Student: The target is protease synthase and sporulation negative regulatory protein PAI 1, from Bacillota, and the binder is a nanobody. Residues are numbered sequentially along each chain shown.

Target sequence: MNLVFKKITTDDIAKLQQIAKDTFRETFGHHNTDAELAAYFNTAFSHETLTKEVLNPESQHYFAILDGTIAGYLKLNQGAAQTEQELENAFEVQRIYVLQAFQGQGLGKFLFEKALQLACETDCEWVWLGVWDQNYKAQRFYAKYQFERFGEHQFPVADKVDTDWLLRRSVASLQAQFGNK

Starting nanobody: QVQLQESGGGLVQAGGSLRLSCAASGRTYRPELMGWFRQAPGKEREFVAAVIWSVGVPYYADSVKGRFTISRDNAKNTVFLQMNSLKPEDTAVYYCAGASNPFNPAKERYYFYWGKGTQVTVSS

Predicted structure:
Amino acid sequence: MNLVFKKITTDDIAKLQQIAKDTFRETFGHHNTDAELAAYFNTAFSHETLTKEVLNPESQHYFAILDGTIAGYLKLNQGAAQTEQELENAFEVQRIYVLQAFQGQGLGKFLFEKALQLACETDCEWVWLGVWDQNYKAQRFYAKYQFERFGEHQFPVADKVDTDWLLRRSVASLQAQFGNK
Amino acid sequence: QVQLQESGGGLVQAGGSLRLSCAASGRTYRPELMGWFRQAPGKEREFVAAVIWSVGVPYYADSVKGRFTISRDNAKNTVFLQMNSLKPEDTAVYYCAGASNPFNPAKERYYFYWGKGTQVTVSS
């Protein structure tokens, strides 16, 4: 098993677009019509939007490549690129997705541990992420990495309100655990 | 909750310009899609413009393309609508709106956060 962590550049926008659409359809397609997905893809995952995201120096994007196939991707943010500004000096794990065909092979753990390693290489005080309050599997996963709830965010989706828990862990504690800075 | 406050409306002569502002406040979460809708008396509310917050990518209704420009402040929770070459048919109450997801910027049903509106009146 050859598993590669590759930084995404502007040469990779078409590939990033494809996996972003595919993982979004797999994760959220049950709740959306084909027309709704197409509209979302033409806005959030348009070539122009993704190019601007990749060029933003406060964001980083990576592929997980298994045996030559792009199997997942990761988006990390700092500064003004973060989706929430509640923590000072923080590092956000915004997107972590694995194609359904490649799930159950440790790729989510691989990507998350790479994200934590990258956070340890920064001067940030915190690593944080959001997780849906009913995603109990993901909550248990993050608890194993000693992430703790520090807040929540409610957002409307169509005619209902979803809640994300905001979870964090100190970079200092990660550095002590993994032997980095 | 996200709270939206518009400002900058008023009375202007045809051919003139106005700049509307919309400040988002409350929680630290900001809507990923921010936009403007308008409603003239006796008419349905209609899409004007929207921007994807994180990247600044804009969308416009055909009726305002080339005349209106939407933008956002880089580190602030403020969206602007620069309205140039105003016409009497631009007279309306202008509403700032926000959505968590940019499913379709032109469809008001996807916007859940709404300001109270600001009046724009264009005299001939």

Every structure and every outcome we discuss is computed by a model, not measured. For the first round, true or false: compared with the parent sequence, I to V at position 52 changes binding to the target very little?

Tutor: False; binding is predicted to deteriorate badly, so the parent sequence stays as it is. I52 is in CDR2 and rests against T43, on a target helix. With V52 the model no longer settles on a reliable placement, so there are no new contacts to read. Valine is one carbon shorter and may fill the space less well, but that single contact doesn't explain so large a drop.

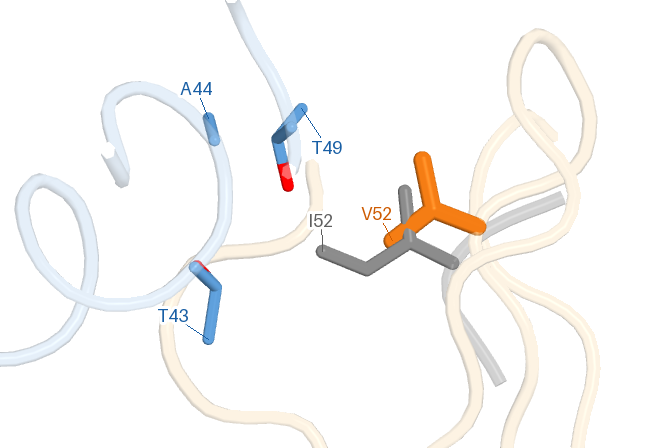
I52V in close-up, with the old side chain in gray, the new one in orange, and target residues T43, A44 and T49 in blue. Only one of the repeated predictions is pictured each time, with dashes for its possible hydrogen bonds; the text goes by what most predictions agree on, which may be fewer bonds.

Student: Next, still in CDR2, V to I at position 55. How would you characterise the binding outcome?

Tutor: Impaired binding, by a wide margin in the prediction. The parent sequence is kept. V55 sits against T49, K52 and E53 of the target's helix. Isoleucine is just as greasy but one carbon larger, and again the model finds no dependable pose. Perhaps the extra bulk is hard to fit there; without a trusted structure, that remains a guess.

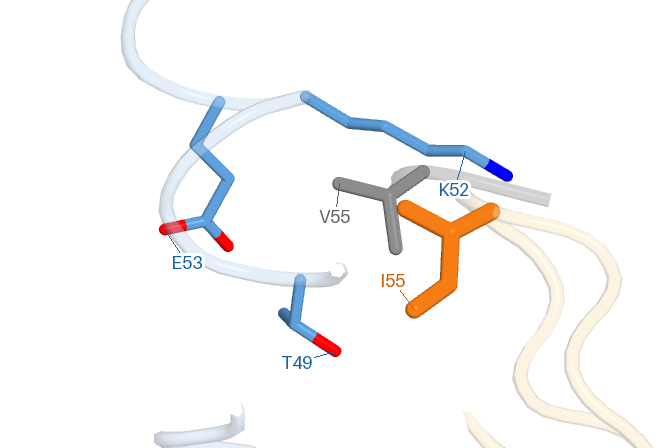
V55I in close-up, with target residues T49, K52 and E53.

Student: Now CDR3: F to W at position 103. Would this variant be a stronger or a weaker candidate for binding the target?

Tutor: Stronger, according to the prediction, and W103 enters the parent sequence. F103 lies against N32, E36 and Y40 of the target, and its backbone bonds to the backbone of Y40. W103 keeps all of that and adds F24, while T28 in CDR1 loses its touch on E86. The likely reason is size: tryptophan has a larger aromatic surface to lay against the target.

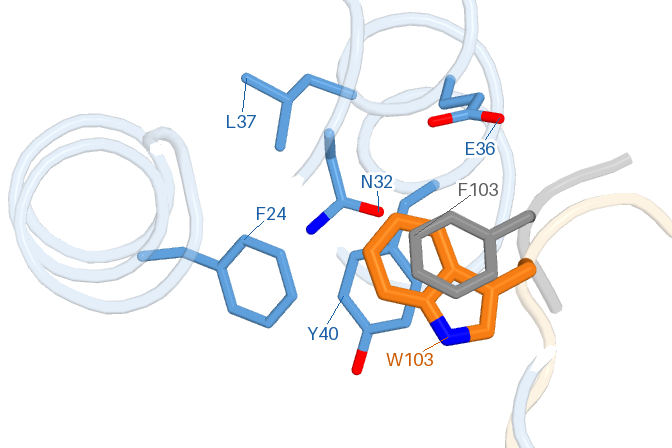
F103W in close-up, with target residues F24, N32, E36, L37 and Y40.

Student: With W103 in place, the next mutation is S to G at position 100, also in CDR3. Is complex formation with the target favoured or disfavoured?

Tutor: Disfavoured, the model predicts, and the parent sequence keeps S100. That serine leans on F155, in a target strand; glycine, having no side chain, leaves only a trace of the contact. Elsewhere T28 regains E86, and the R30 side chain hydrogen-bonds to the backbone of A80. Those gains don't seem to compensate for what is lost at F155.

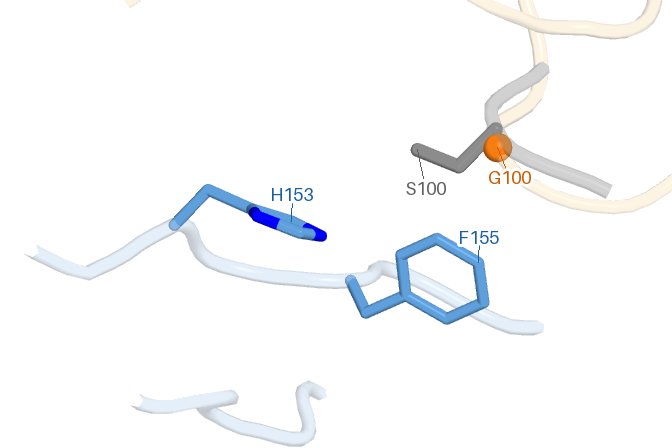
S100G in close-up, with target residues H153 and F155.

Student: This round brings two mutations together: E to Q at position 32 in CDR1, and F to S at position 112 in CDR3. True or false: binding changes very little compared with the parent sequence?

Tutor: False; binding is predicted to improve, and both mutations are carried forward. E32 has no lasting contact with the target, and Q32 only grazes T83 and Q94. F112 covers P156, V157 and A158; S112 gives up that greasy contact, and its side chain hydrogen-bonds to the backbone of P156. Around them, R30 bonds to the backbone of A80 and I52 reaches T49, T28 trades Q85 for E86, and P102 loses a backbone bond to T43. A polar side chain may suit the exposed backbone at P156, but the two mutations came together, so neither can claim the gain.

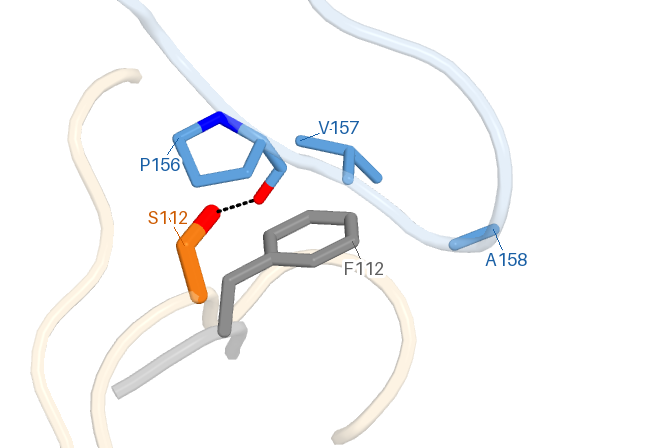
F112S in close-up, with target residues P156, V157 and A158.

Student: Then P to Y at position 102, in CDR3. How would you characterise the binding outcome?

Tutor: Impaired binding, in the prediction, so P102 remains in the parent sequence. The proline touches Y40 and A44 on the target's helices. Y102 touches both and adds T43, Q32 gains T83, and T28 loses E86. On paper that is no poorer, so the contacts don't explain the result. The bulky ring may simply be awkward to accommodate here.

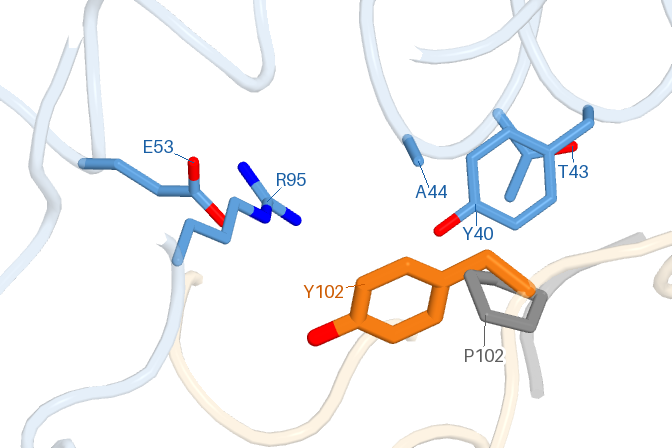
P102Y in close-up, with target residues Y40, T43, A44, E53 and R95.

Student: Back in CDR1, L to A at position 33. A stronger or a weaker candidate?

Tutor: Weaker, and by a large predicted margin. The parent sequence keeps L33. This leucine hardly meets the target, coming close only to T43, yet with A33 the model loses any trustworthy pose. The direct contact can't account for that. One possibility is that leucine's bulk helps hold the nanobody's own loops in shape.

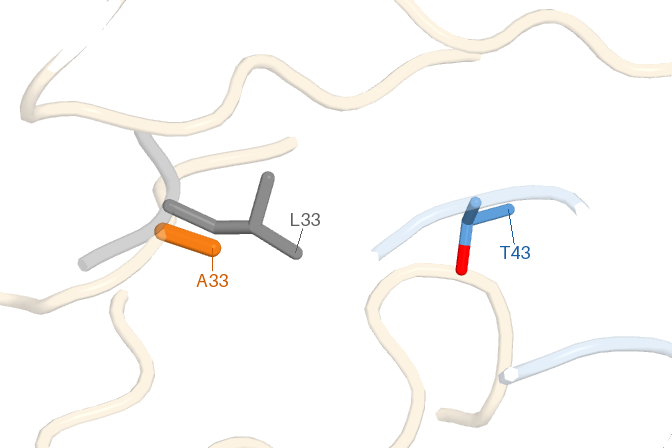
L33A in close-up, with target residue T43.

Student: Position 102 comes up again, this time P to L. Is complex formation favoured or disfavoured?

Tutor: Favoured, the model predicts, and L102 joins the parent sequence. It meets Y40, T43 and A44, the same three residues that tyrosine met. Nearby, R109 gains a backbone-to-backbone bond with A158, and Y110 comes to rest on V157. Since tyrosine had the same neighbours, what matters may be the kind of side chain: leucine is greasy but less bulky.

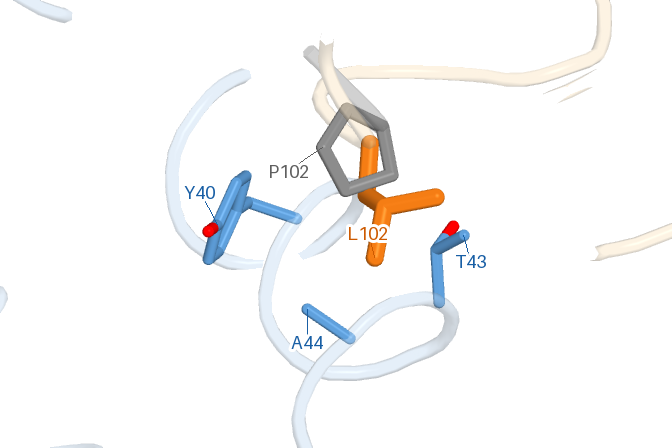
P102L in close-up, with target residues Y40, T43 and A44.

Student: Two CDR3 mutations now: L to V at position 102 and Y to K at position 110. True or false: binding changes very little?

Tutor: False; binding is predicted to deteriorate severely, and the parent sequence is unchanged. L102 covers Y40, T43 and A44, while Y110 lies on V157. With both replaced, the model has no reliable pose to show. Valine is shorter than leucine, and lysine puts a charge beside a greasy valine, so either could plausibly hurt. The round can't tell us which does.

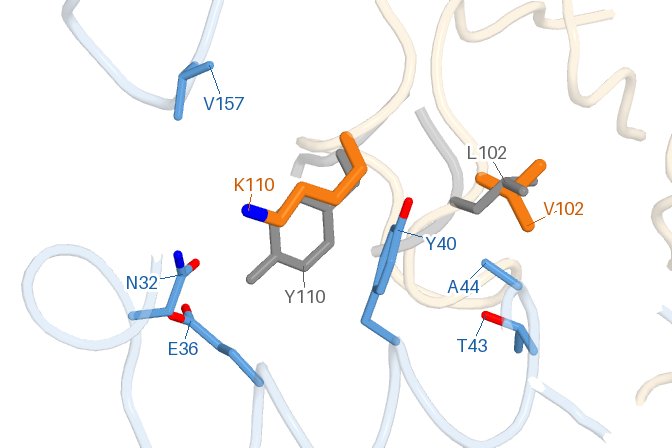
L102V and Y110K in close-up, with target residues N32, E36, Y40, T43, A44 and V157.

Student: Another CDR3 pair: R to V at position 109 and S to W at position 112. How would you characterise the outcome?

Tutor: Severely impaired binding, as predicted, so neither mutation is kept. In the parent sequence, R109 forms a salt bridge with E36 and contacts A158, including through a backbone bond, and S112 bonds to the backbone of P156. In the variant the whole binder is placed differently: V109 lies against H31, and W112 against E36, A39 and Y40. The bulky tryptophan may not fit beside P156, though the two mutations can't be separated.

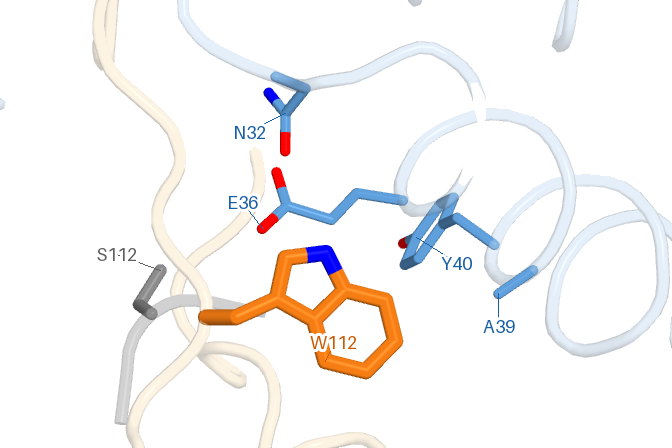
S112W in close-up, with the old binder laid onto the new pose and target residues N32, E36, A39 and Y40.

Student: Position 55 returns, V to I, now alongside S to A at position 112. A stronger or a weaker candidate?

Tutor: Weaker, says the prediction, and the parent sequence stands. I55 keeps K52 and E53 and adds T49, but I52 loses T49 and Y59 loses its side-chain bond to the backbone of N42. A112 still touches P156 but can't hydrogen-bond through its side chain, which may be part of the cost. How much belongs to each mutation is unknown.

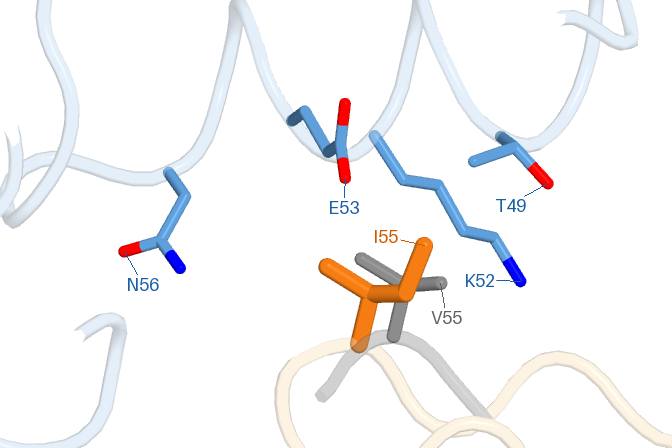
V55I in close-up, with target residues T49, K52, E53 and N56.

Student: Next, T to S at position 28 in CDR1, with Y to R at position 110 in CDR3. Is complex formation favoured or disfavoured?

Tutor: Disfavoured, by the model's prediction, and the parent sequence is retained. T28 rests on Q85, and its side chain bonds to that residue's backbone; S28 only brushes Q85 and E86. R110 stays on V157 and gains a salt bridge with E36, Q32 gains T83, and R109 loses its backbone bond to A158. E36 is already paired with R109, so a second positive charge there may add little. Again, the blame can't be divided.

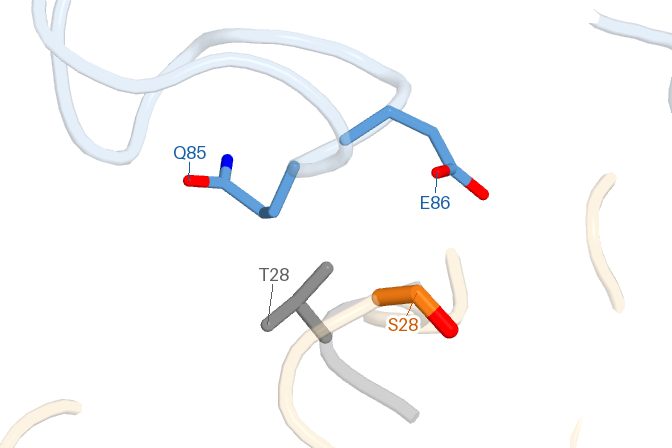
T28S in close-up, with target residues Q85 and E86.

Student: At the end of CDR3, Y to R at position 113. True or false: binding changes very little?

Tutor: True, in the prediction. The parent sequence keeps Y113, as the change brings no gain. The tyrosine only skims H153 and Q154, and R113 has no lasting contact at all. Y29 loses E84 and H153, and R109 its backbone bond to A158, while W103 gains V157 and Y110 gains A158. This position probably sits too near the edge of the interface to matter much.

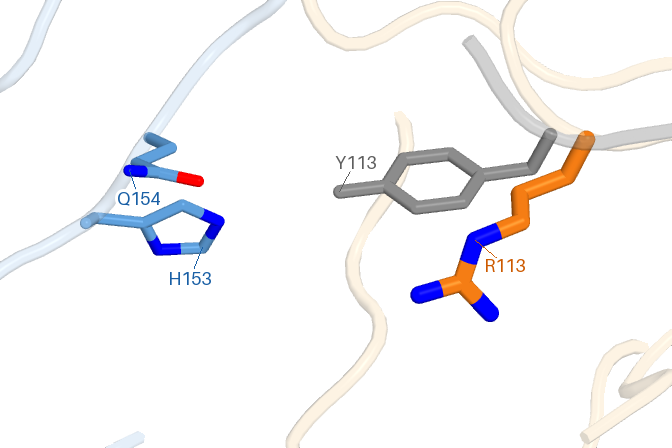
Y113R in close-up, with target residues H153 and Q154.

Student: R to N at position 109, then, with no partner mutation. How would you characterise the binding outcome?

Tutor: Essentially unchanged binding, as predicted, and the parent sequence keeps R109. Asparagine has no charge, so the salt bridge with E36 goes, but its side chain bonds to the backbone of A158. S100 loses F155 and S112 its bond to P156, while N101 picks up a bond to P156's backbone, W103 gains V157 and Q32 gains T83. The new polar contacts seem to offset the missing charge pair.

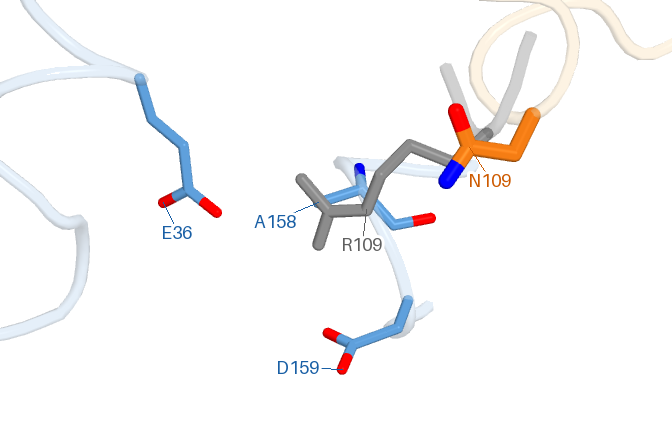
R109N in close-up, with target residues E36, A158 and D159.

Student: N to Y at position 104, right beside W103. A stronger or a weaker candidate?

Tutor: Weaker, by a large predicted margin, so N104 stays in the parent sequence. N104 touches A39; Y104 touches A39 and E36, and Q32 gains T83. But W103 loses L37 and its backbone bond with Y40, and R109 loses its salt bridge with E36. The likely reason is crowding: the large ring appears to disturb the neighbouring tryptophan.

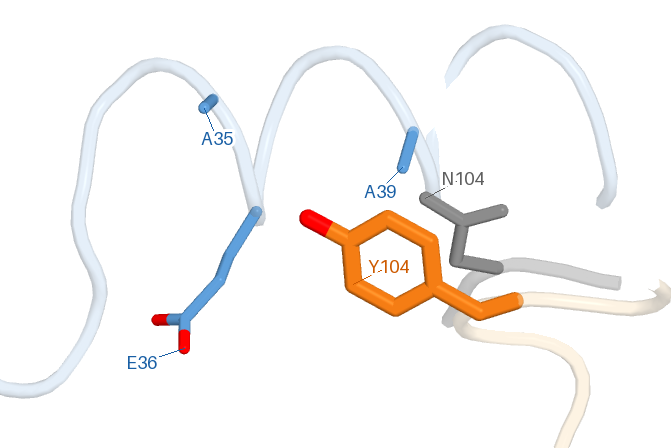
N104Y in close-up, with target residues A35, E36 and A39.

Student: Position 100 again, S to N. Is complex formation favoured or disfavoured?

Tutor: Neither; formation is predicted to be about the same, and the parent sequence keeps S100. N100 still rests on F155, while Y110 loses V157. Glycine did worse here, so it may be enough to have a modest side chain that reaches F155.

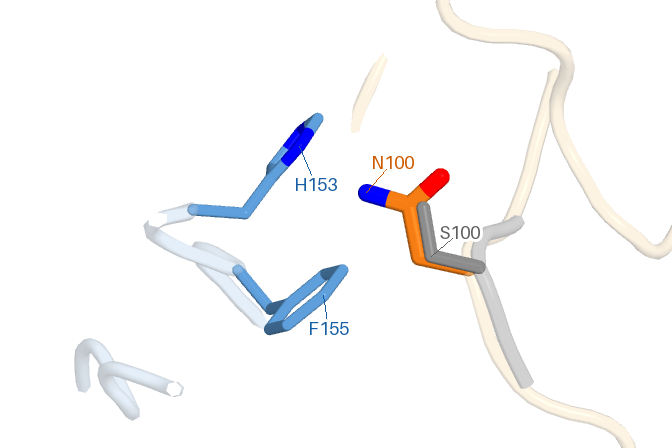
S100N in close-up, with target residues H153 and F155.

Student: One more CDR3 pair: L to E at position 102 and Y to F at position 110. True or false: binding changes very little?

Tutor: False; binding is predicted to deteriorate sharply, and the parent sequence is unchanged. E102 keeps T43 and A44 but loses Y40, and it brings a negative charge close to the target's E53. F110 moves from V157 to A158, Q32 gains T83, Y59 loses its bond to N42, and R109 its backbone bond to A158. Repulsion between the like charges is a plausible cause, though F110 came along too.

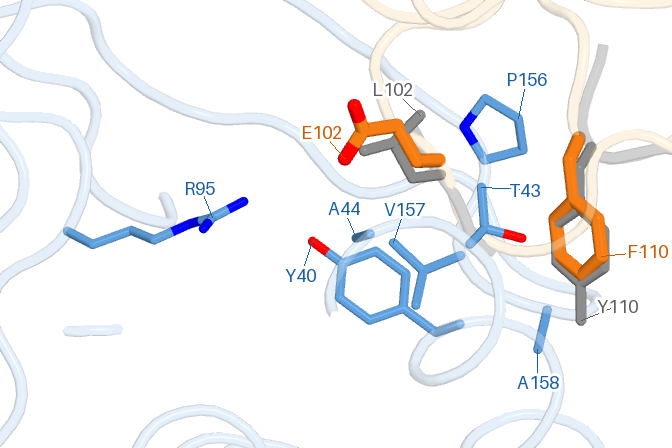
L102E and Y110F in close-up, with target residues Y40, T43, A44, R95, P156, V157 and A158.

Student: So which sequence finishes as the best?

Tutor: The parent sequence reached with P to L at position 102. It carries Q32, L102, W103 and S112, and is predicted to bind far better than the starting nanobody.

Final nanobody: QVQLQESGGGLVQAGGSLRLSCAASGRTYRPQLMGWFRQAPGKEREFVAAVIWSVGVPYYADSVKGRFTISRDNAKNTVFLQMNSLKPEDTAVYYCAGASNLWNPAKERYYSYWGKGTQVTVSS

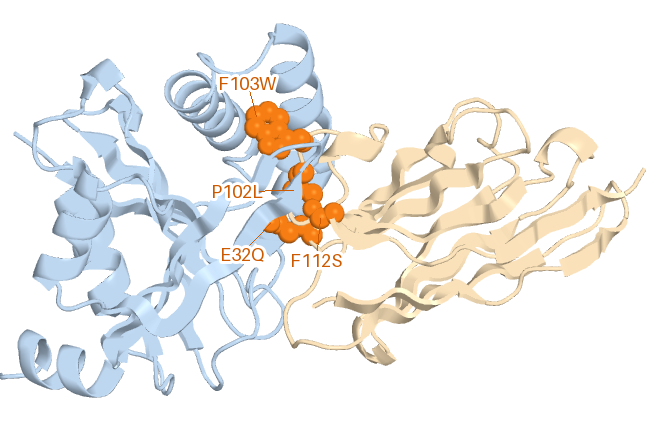
The whole final complex, with the target in pale blue, the binder in pale orange, and the side chains that differ from the start as orange spheres.

Student: What does this target want from a binder?

Tutor: The predictions favor a greasy core against the target's helices. Position 103 wants a large aromatic, with tryptophan ahead of phenylalanine, and position 102 wants leucine. Proline and tyrosine do less well at 102, and valine and glutamate fail there, though each of those two came with a change at 110. In CDR2, keep I52 and V55: even one carbon more or less is predicted to cost a lot. Keep L33 too, despite its slight contact.

Around that core, small or polar side chains do well. Position 100 accepts serine or asparagine, but not glycine. Position 104 favors asparagine over a bulky tyrosine that disturbs W103. Serine at 112 suits the backbone of P156, though it arrived with Q32, and its replacements, alanine and tryptophan, were tried only in pairs. Position 109 takes arginine or asparagine, and 113 is tolerant. At 28 and 110, threonine and tyrosine remain the safer choices, on evidence from pairs alone.

What to avoid, then, is bulk beside W103, a negative charge near E53, and resizing the CDR2 side chains that already fit.